# Tuning a minibinder against a bacterial sigma factor

The starting design is a helical minibinder of 63 residues that rests against the helices of an RNA polymerase ECF-type sigma factor from Tenacibaculum.

Target: MKNKILHTDEDLVKAYLKGEKRALVFLVKKWHQSFCKIAFSYVNSSFVAKDIAQESWVTIINKLNTLEDANKFKSWAIQIVKRKALDYLRKKQRQTRHVMLYREAEIEEELQESIHEKKDKLSRAIKELTIAHQQVIRLFYVEERSLTEISELLKVSVGTVKSRLFHAREKLKNTIK

Starting binder: MSERIKKLMEEARETEDDPDGQFKLLLELLEKEGYDDETIVKALAQFADEEYDLDEVLAALEQ

Folding the sequences together gives this model.
Amino acid sequence: MKNKILHTDEDLVKAYLKGEKRALVFLVKKWHQSFCKIAFSYVNSSFVAKDIAQESWVTIINKLNTLEDANKFKSWAIQIVKRKALDYLRKKQRQTRHVMLYREAEIEEELQESIHEKKDKLSRAIKELTIAHQQVIRLFYVEERSLTEISELLKVSVGTVKSRLFHAREKLKNTIK
Amino acid sequence: MSERIKKLMEEARETEDDPDGQFKLLLELLEKEGYDDETIVKALAQFADEEYDLDEVLAALEQ
């Protein structure tokens, strides 16, 4: 359930840039869970997703003064999170031929087994979707883009977006059970 | 994350009952200790991670 926003992203960004550090509290409370969701949709570990989101915040505040239009904070910050997730995956691919990542996941699993199991199931189910289905699921559920925005981004009709969301949703439902 | 920051996070949780108050207090404690903005925002994000549950995200995909 989403609460009505009391401060816009524009207001919070401008306040932070003027030195009002309390704006960081509002930005983190508003966006951190979404950044974790986005990172999680790329990686197969809640531990790694949280780390990526935390590191993204550092990059976000260090580059915030380069954001020309404060109204674009959401889309701009999401690109930072996606880039860090993709960078992690590239580094993992170079390293994992001979490196075990399961040790860290096993330790996290022992401490948060129930939550970890649900997140792992979702991550695996998303990866089993076609590329086209993964795109619409990420754009609609994780990035919270409208059907019209997705249609424009993917250069397909809104009807096609709806159809892809329907089939992706049904596959996820049947896979997760 | 330093052991000192972890203790400040515990102090915020033990001192304030209200979640918004906890975040505000944590910021004040970190500023008083002289930490830079990079450390502050990372601590706030980690604090949020320990307070949030992603079960609601998983439930949103149910029909």
């Amino acid at each position: 359930m989403k609460n009505k926003i009391l401060h816009t992203d524009e207001d919070l960004v401008k306040a932070y840039l003027k030195g009002e550090k309390r704006a960081l509290v509002f930005l983190v409370k508003k966006w951190h869970q979404s950044f974790c969701k986005i990172a999680f949709s790329y990686v197969n570990s809640s531990f790694v997703a949280k780390d990526i989101a935390q590191e993204s915040w550092v990059t976000i505040i260090n580059k915030l003064n380069t954001l020309e239009d404060a109204n674009k904070f959401k889309s701009w910050a999401i690109q930072i999170v996606k880039r860090k997730a993709l960078d992690y995956l590239r580094k993992k691919q170079r390293q994992t031929r001979h490196v075990m990542l399961y040790r860290e996941a096993e330790i996290e699993e022992e401490l948060q087994e129930s939550i970890h199991e649900k997140k792992d199931k979702l991550s695996r189910a998303i990866k089993e979707l076609t590329i086209a289905h993964q795109q619409v699921i990420r754009l609609f559920y994780v990035e919270e883009r409208s059907l019209t925005e997705i249609s424009e981004l993917l250069k397909v009709s809104v009807g096609t977006v709806k159809s892809r969301l329907f089939h992706a949703r049904e596959k996820l439902k049947n896979t997760i059970k | 994350m330093s052991e000192r920051i972890k203790k400040l996070m515990e102090e915020a949780r033990e001192t304030e009952d209200d979640p918004d108050g906890q975040f505000k207090l944590l910021l004040e404690l970190l500023e008083k200790e002289g930490y830079d903005d990079e450390t502050i925002v990372k601590a706030l994000a980690q604090f949020a991670d320990e307070e949030y549950d992603l079960d609601e995200v998983l439930a949103a995909l149910e029909q």

The binder's second helix lays F23 and L27 over target V25, amid the positively charged K21, R22 and K29. Its third helix sets V41 and L44 against a hydrophobic patch around target L24, then passes the polar H32 and Q54. Its fourth helix makes scattered contacts.

Every structure here comes from a model, and effects on binding are predictions made by scoring those structures. Each variant makes swaps in the baseline, the best design so far.

## Around the second and third helices

The first variant swaps L to F at position 27 and K to E at position 42. L27 lies against target K21, R22 and V25, and K42 against target Q54 and V58. The pair is inferior by the score. F27 keeps the same neighbors, but E42 only grazes V58, and the binder shifts, parting its F23 from target V25. An acid near target E55 may be unwelcome, though either swap could be responsible.

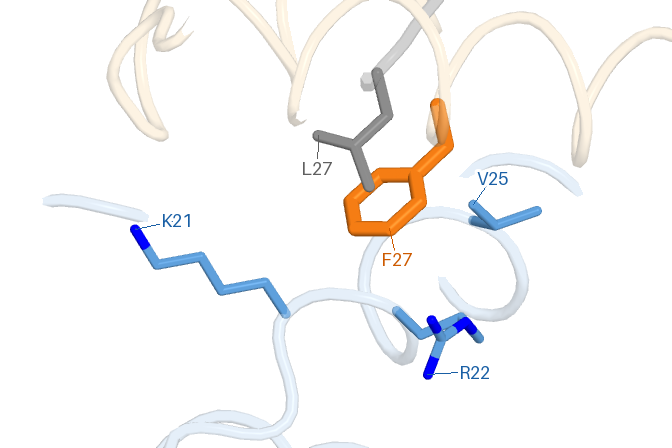
L to F at position 27, with the old side chain gray, the new one orange, and target K21, R22 and V25 blue. Throughout, dashed lines are the polar contacts of just the one model drawn; the text follows the consensus of the predictions, so the two can differ.

Next comes Q to D at position 63, the binder's end residue, which has no lasting contact with the target. The score is essentially unchanged, so the baseline stays. D63 just brushes target Y141, probably too lightly to matter.

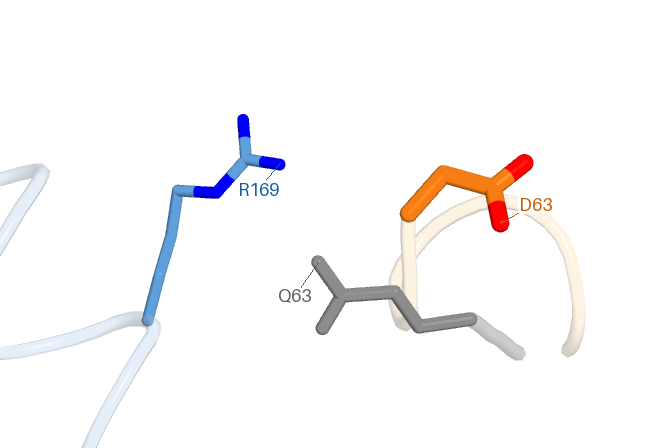
Q to D at position 63 with target R169, the old binder overlaid on the new pose.

Another variant combines F to Y at position 23 with A to R at position 45. F23 touches target V25 and K29, while A45 nestles among target H32, Q54 and W57, with a backbone hydrogen bond to H32. By the score, this is far inferior. The model finds no reliable placement for the binder. Arginine plausibly overfills alanine's space, but tyrosine may contribute.

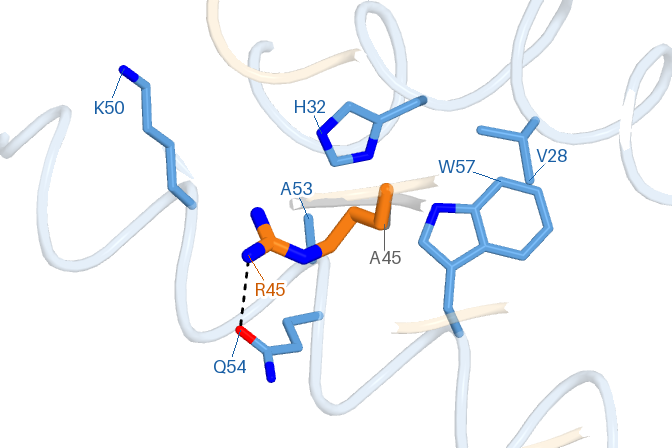
A to R at position 45, among target residues including H32, Q54 and W57.

D to F at position 49 comes with L to E at position 54. D49 hydrogen-bonds to target H32 and Q54 and touches K50, whereas binder L54 only skims target K37 and K119. The result is inferior by the score. Neither new residue holds a contact, and binder A45 loses target Q54 and W57. The missing hydrogen bonds are a likely cause.

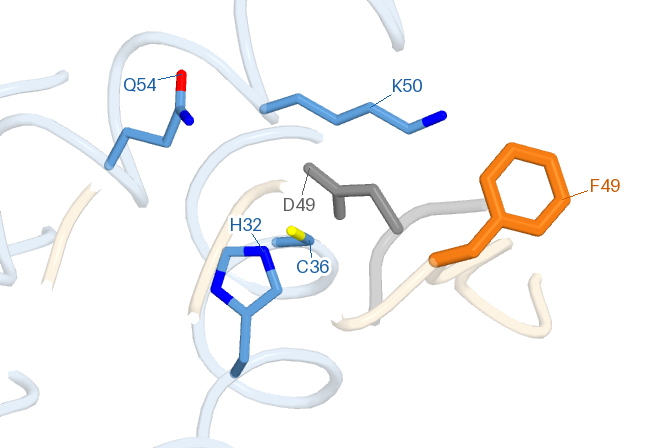
D to F at position 49, with target H32, C36, K50 and Q54.

The next pair is A to D at position 45, beside target H32, Q54 and W57, and Y to R at position 52, where tyrosine grazes target K29. It proves far inferior by the score, and no dependable pose emerges. Burying a charge at position 45 could be costly, although the two swaps cannot be separated.

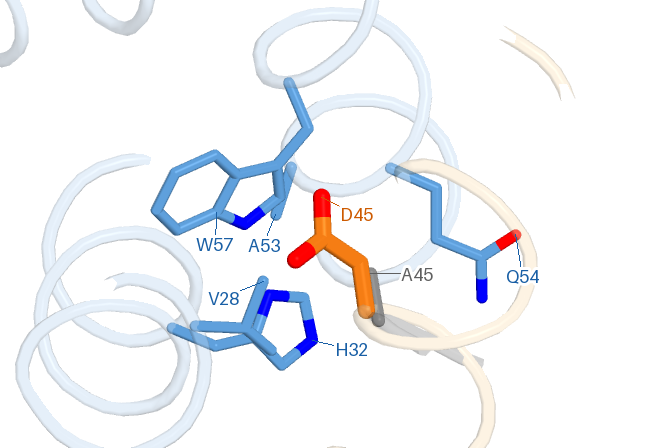
A to D at position 45, overlaid on the earlier pose, with target H32, Q54, W57 and their neighbors.

## The H32 and Q54 site and the fourth helix

On its own, D to L at position 49 replaces the hydrogen-bond partner of target H32 and Q54 with a similarly sized hydrocarbon. The score marks it as inferior. L49 still touches H32 and K50, but the hydrogen bonds vanish and the pose moves. Filling the space is apparently not enough.

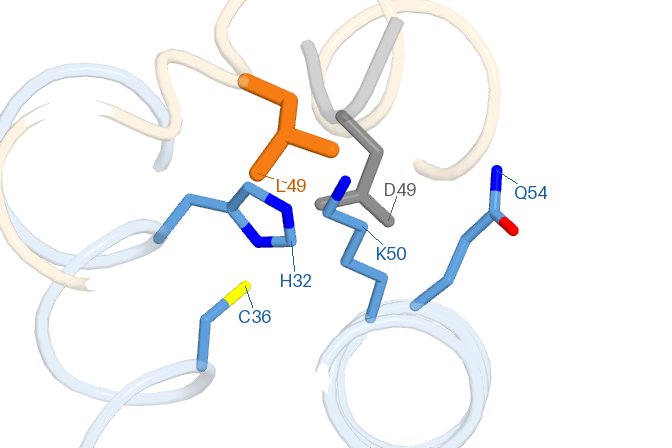
D to L at position 49, with target H32, C36, K50 and Q54.

Farther along, D to M at position 53 joins L to F at position 58. D53, in a loop, brushes target Q33, and L58 leans on target K119. The variant is level with the baseline and is not kept. M53 reaches target I176, and F58 meets I137 and V142, perhaps trading one modest set of contacts for another.

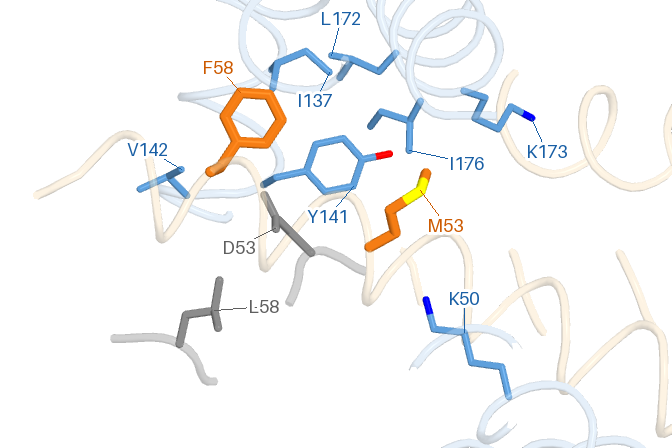
D to M at position 53 and L to F at position 58, with target residues including I137, V142 and I176 and the old binder overlaid on the new pose.

D to T at position 49 offers a hydroxyl where aspartate bonds to target H32 and Q54. This swap is inferior by the score. T49 retains only a faint contact with target K50. Threonine is polar, but probably too short to make those bonds, and it has no charge to complement the lysine.

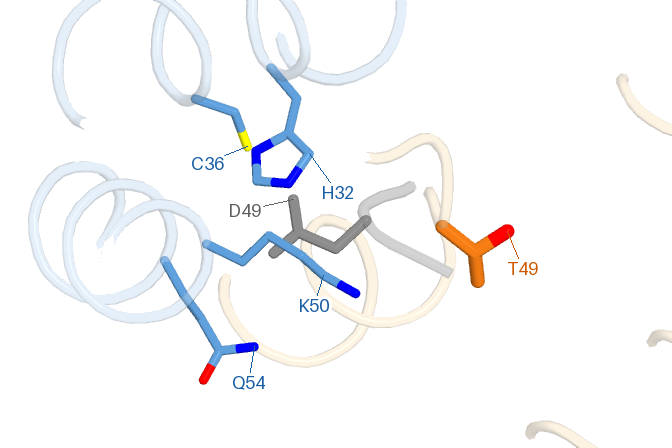
D to T at position 49, with target H32, C36, K50 and Q54.

## The binder's first two helices

K to F at position 24 changes a second-helix lysine that has no consistent partner on the target. By the score, the variant is superior, and it becomes the baseline. F24 settles against target R22, V25 and F26, while binder E50 gains a salt bridge to target K173. The ring likely helps by covering nonpolar surface, and the swap also removes a positive charge near R22.

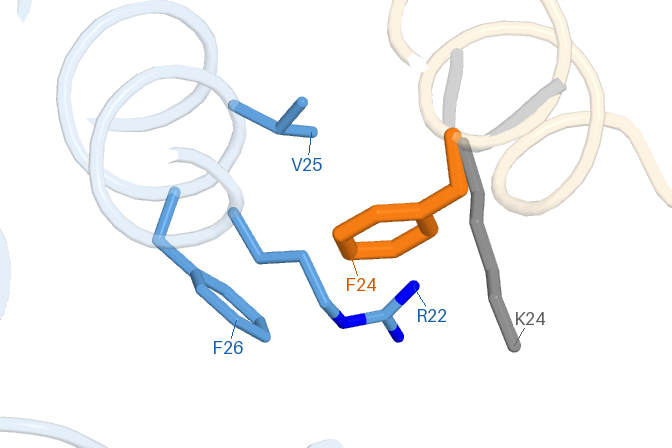
K to F at position 24 with target R22, V25 and F26, the old binder overlaid on the new pose.

With F24 in place, the next variant has E to Y at position 14 and E to M at position 16. E14 has a backbone hydrogen bond to target K162, and E16 skims target L147. The score hardly moves, and neither swap is retained. Neither new residue engages the target. As the pose shifts, fourth-helix contacts with target C36, K37 and F40 may offset the loss of binder E50's salt bridge.

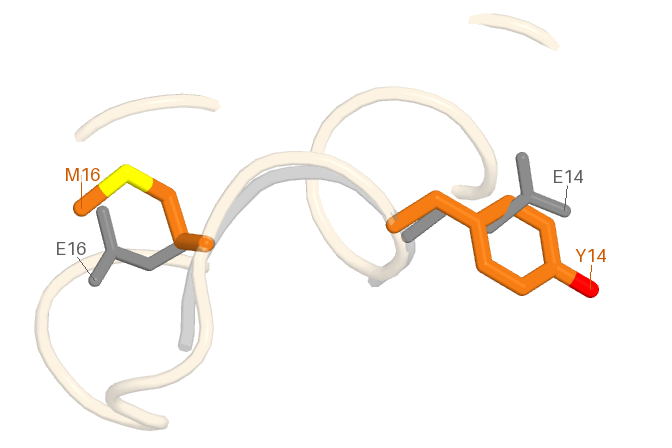
E to Y at position 14 and E to M at position 16, the old binder overlaid on the new pose, with no target residue near enough to draw.

## The third helix and its flanks

D to E at position 49 is paired with L to N at position 61. D49 still bonds to target H32 and Q54, and L61 now rests on target I126. The combination is superior by the score, so both swaps join F24 in the baseline. In a shifted pose, E49 preserves the hydrogen bonds and the K50 contact, while N61 leaves the target. A longer acid may reach its partners more comfortably, but the contacts do not clearly explain the gain, and neither swap can take sole credit.

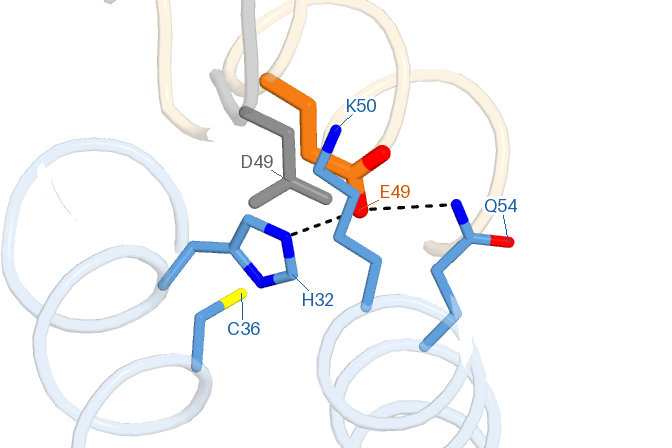
D to E at position 49, with target H32, C36, K50 and Q54.

Then come E to Q at position 38 and Y to V at position 52. E38 touches target V58 and hydrogen-bonds to N62, while Y52 brushes target K29 and Q33. The outcome is a near tie, and the baseline stands. Q38 keeps glutamate's contacts, suggesting that no charge is needed there, and V52 makes no lasting contact.

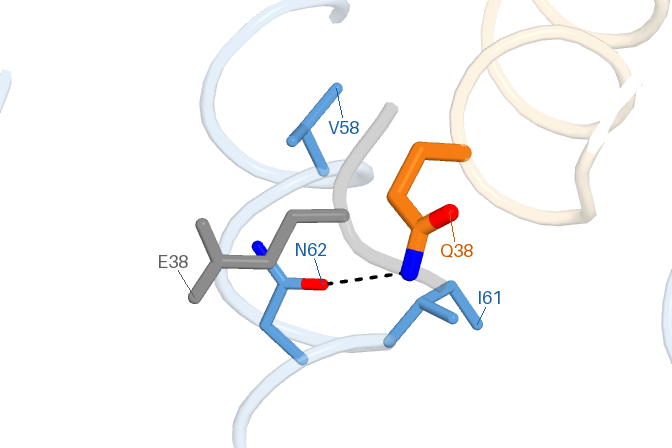
E to Q at position 38, with target V58, I61 and N62.

E to N at position 62 alters a residue in glancing contact with target F40 and K173. The score shows no real difference, and the swap is dropped. The asparagine loses those contacts, which probably contribute little.

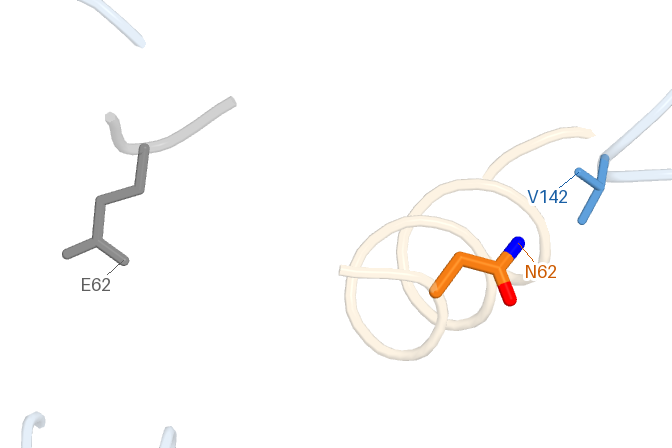
E to N at position 62 with target V142, the old binder overlaid on the new pose.

A to H at position 48 enlarges a side chain that grazes target V28 and H32. It scores on a par with the baseline, which stays. H48 leans on target K29, and the binder repositions, seemingly making room without net benefit.

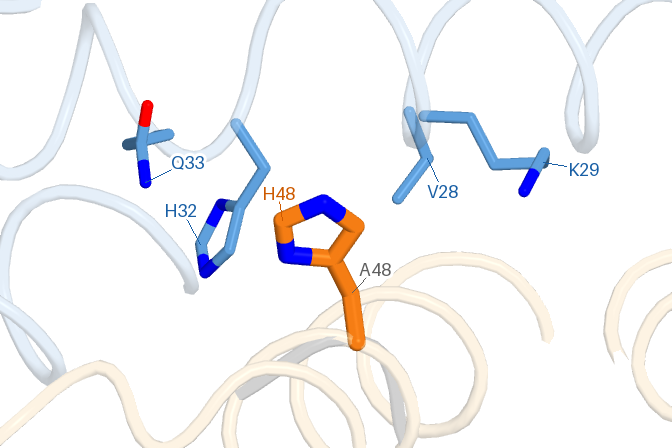
A to H at position 48 with target V28, K29, H32 and Q33, the old binder overlaid on the new pose.

A to H at position 48, near target V28 and H32, returns alongside E to M at position 56, where glutamate has no regular target partner. This version is inferior by the score. H48 meets target K29 and H32 in a shifted pose, and M56 stays unengaged. Since histidine alone is neutral, the added methionine swap seems responsible, though the contacts do not show why.

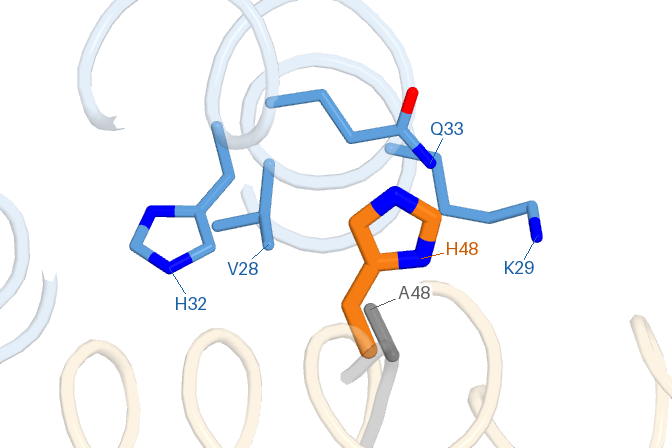
A to H at position 48 in the double swap, with target V28, K29, H32 and Q33 and the old binder overlaid on the new pose.

On the neighboring second helix, L to F at position 27 accompanies E to D at position 28. L27 touches target K21, R22 and V25, while E28 holds no contact. The score is comparable, leaving the baseline as it is. F27 keeps leucine's partners, and D28 forms a salt bridge with target R22, perhaps balanced by binder E31 losing target K21.

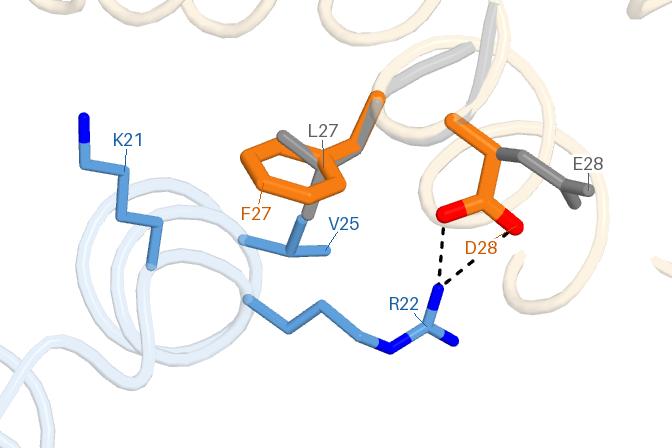
L to F at position 27 and E to D at position 28, with target K21, R22 and V25 and the old binder overlaid on the new pose.

## The whole interface

The best design carries K to F at position 24, D to E at position 49 and L to N at position 61. It is superior to the start by the score, and its interface is predicted with confidence.

Final binder: MSERIKKLMEEARETEDDPDGQFFLLLELLEKEGYDDETIVKALAQFAEEEYDLDEVLAANEQ

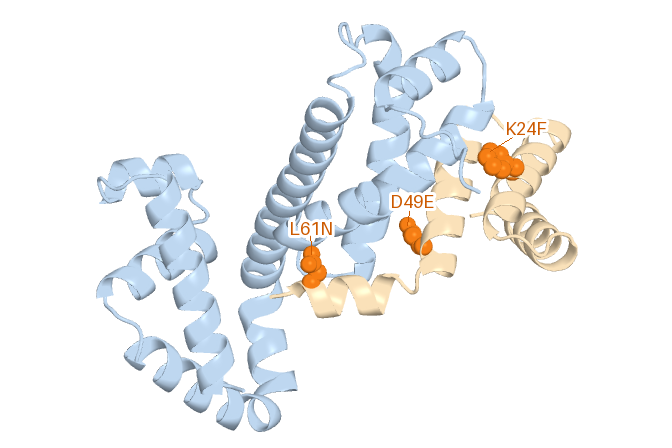
The final complex, with the target pale blue, the binder pale orange and the changed side chains as orange spheres.

The predictions favor a hydrophobic face on the binder's second helix, with F23, F24 and L27 gathered around target V25. On the third helix, nonpolar V41 and L44 cover target L24, V28, W57 and I61. Binder D20, D37 and K42 pair with the opposite charges of target K29, K21 and E55. Of all these positions, only 24 is tested alone, and there an aromatic ring beats lysine.

Position 49 does best with an acid that hydrogen-bonds to target H32 and Q54, while position 38 appears to accept either an acid or an amide facing target N62. Position 45 is safest as alanine, since both variants with a larger, charged residue there lose a reliable pose, albeit with a second swap present. The predictions also argue against nonpolar or short neutral side chains at position 49, and against assuming that extra contacts at the edges will improve a design.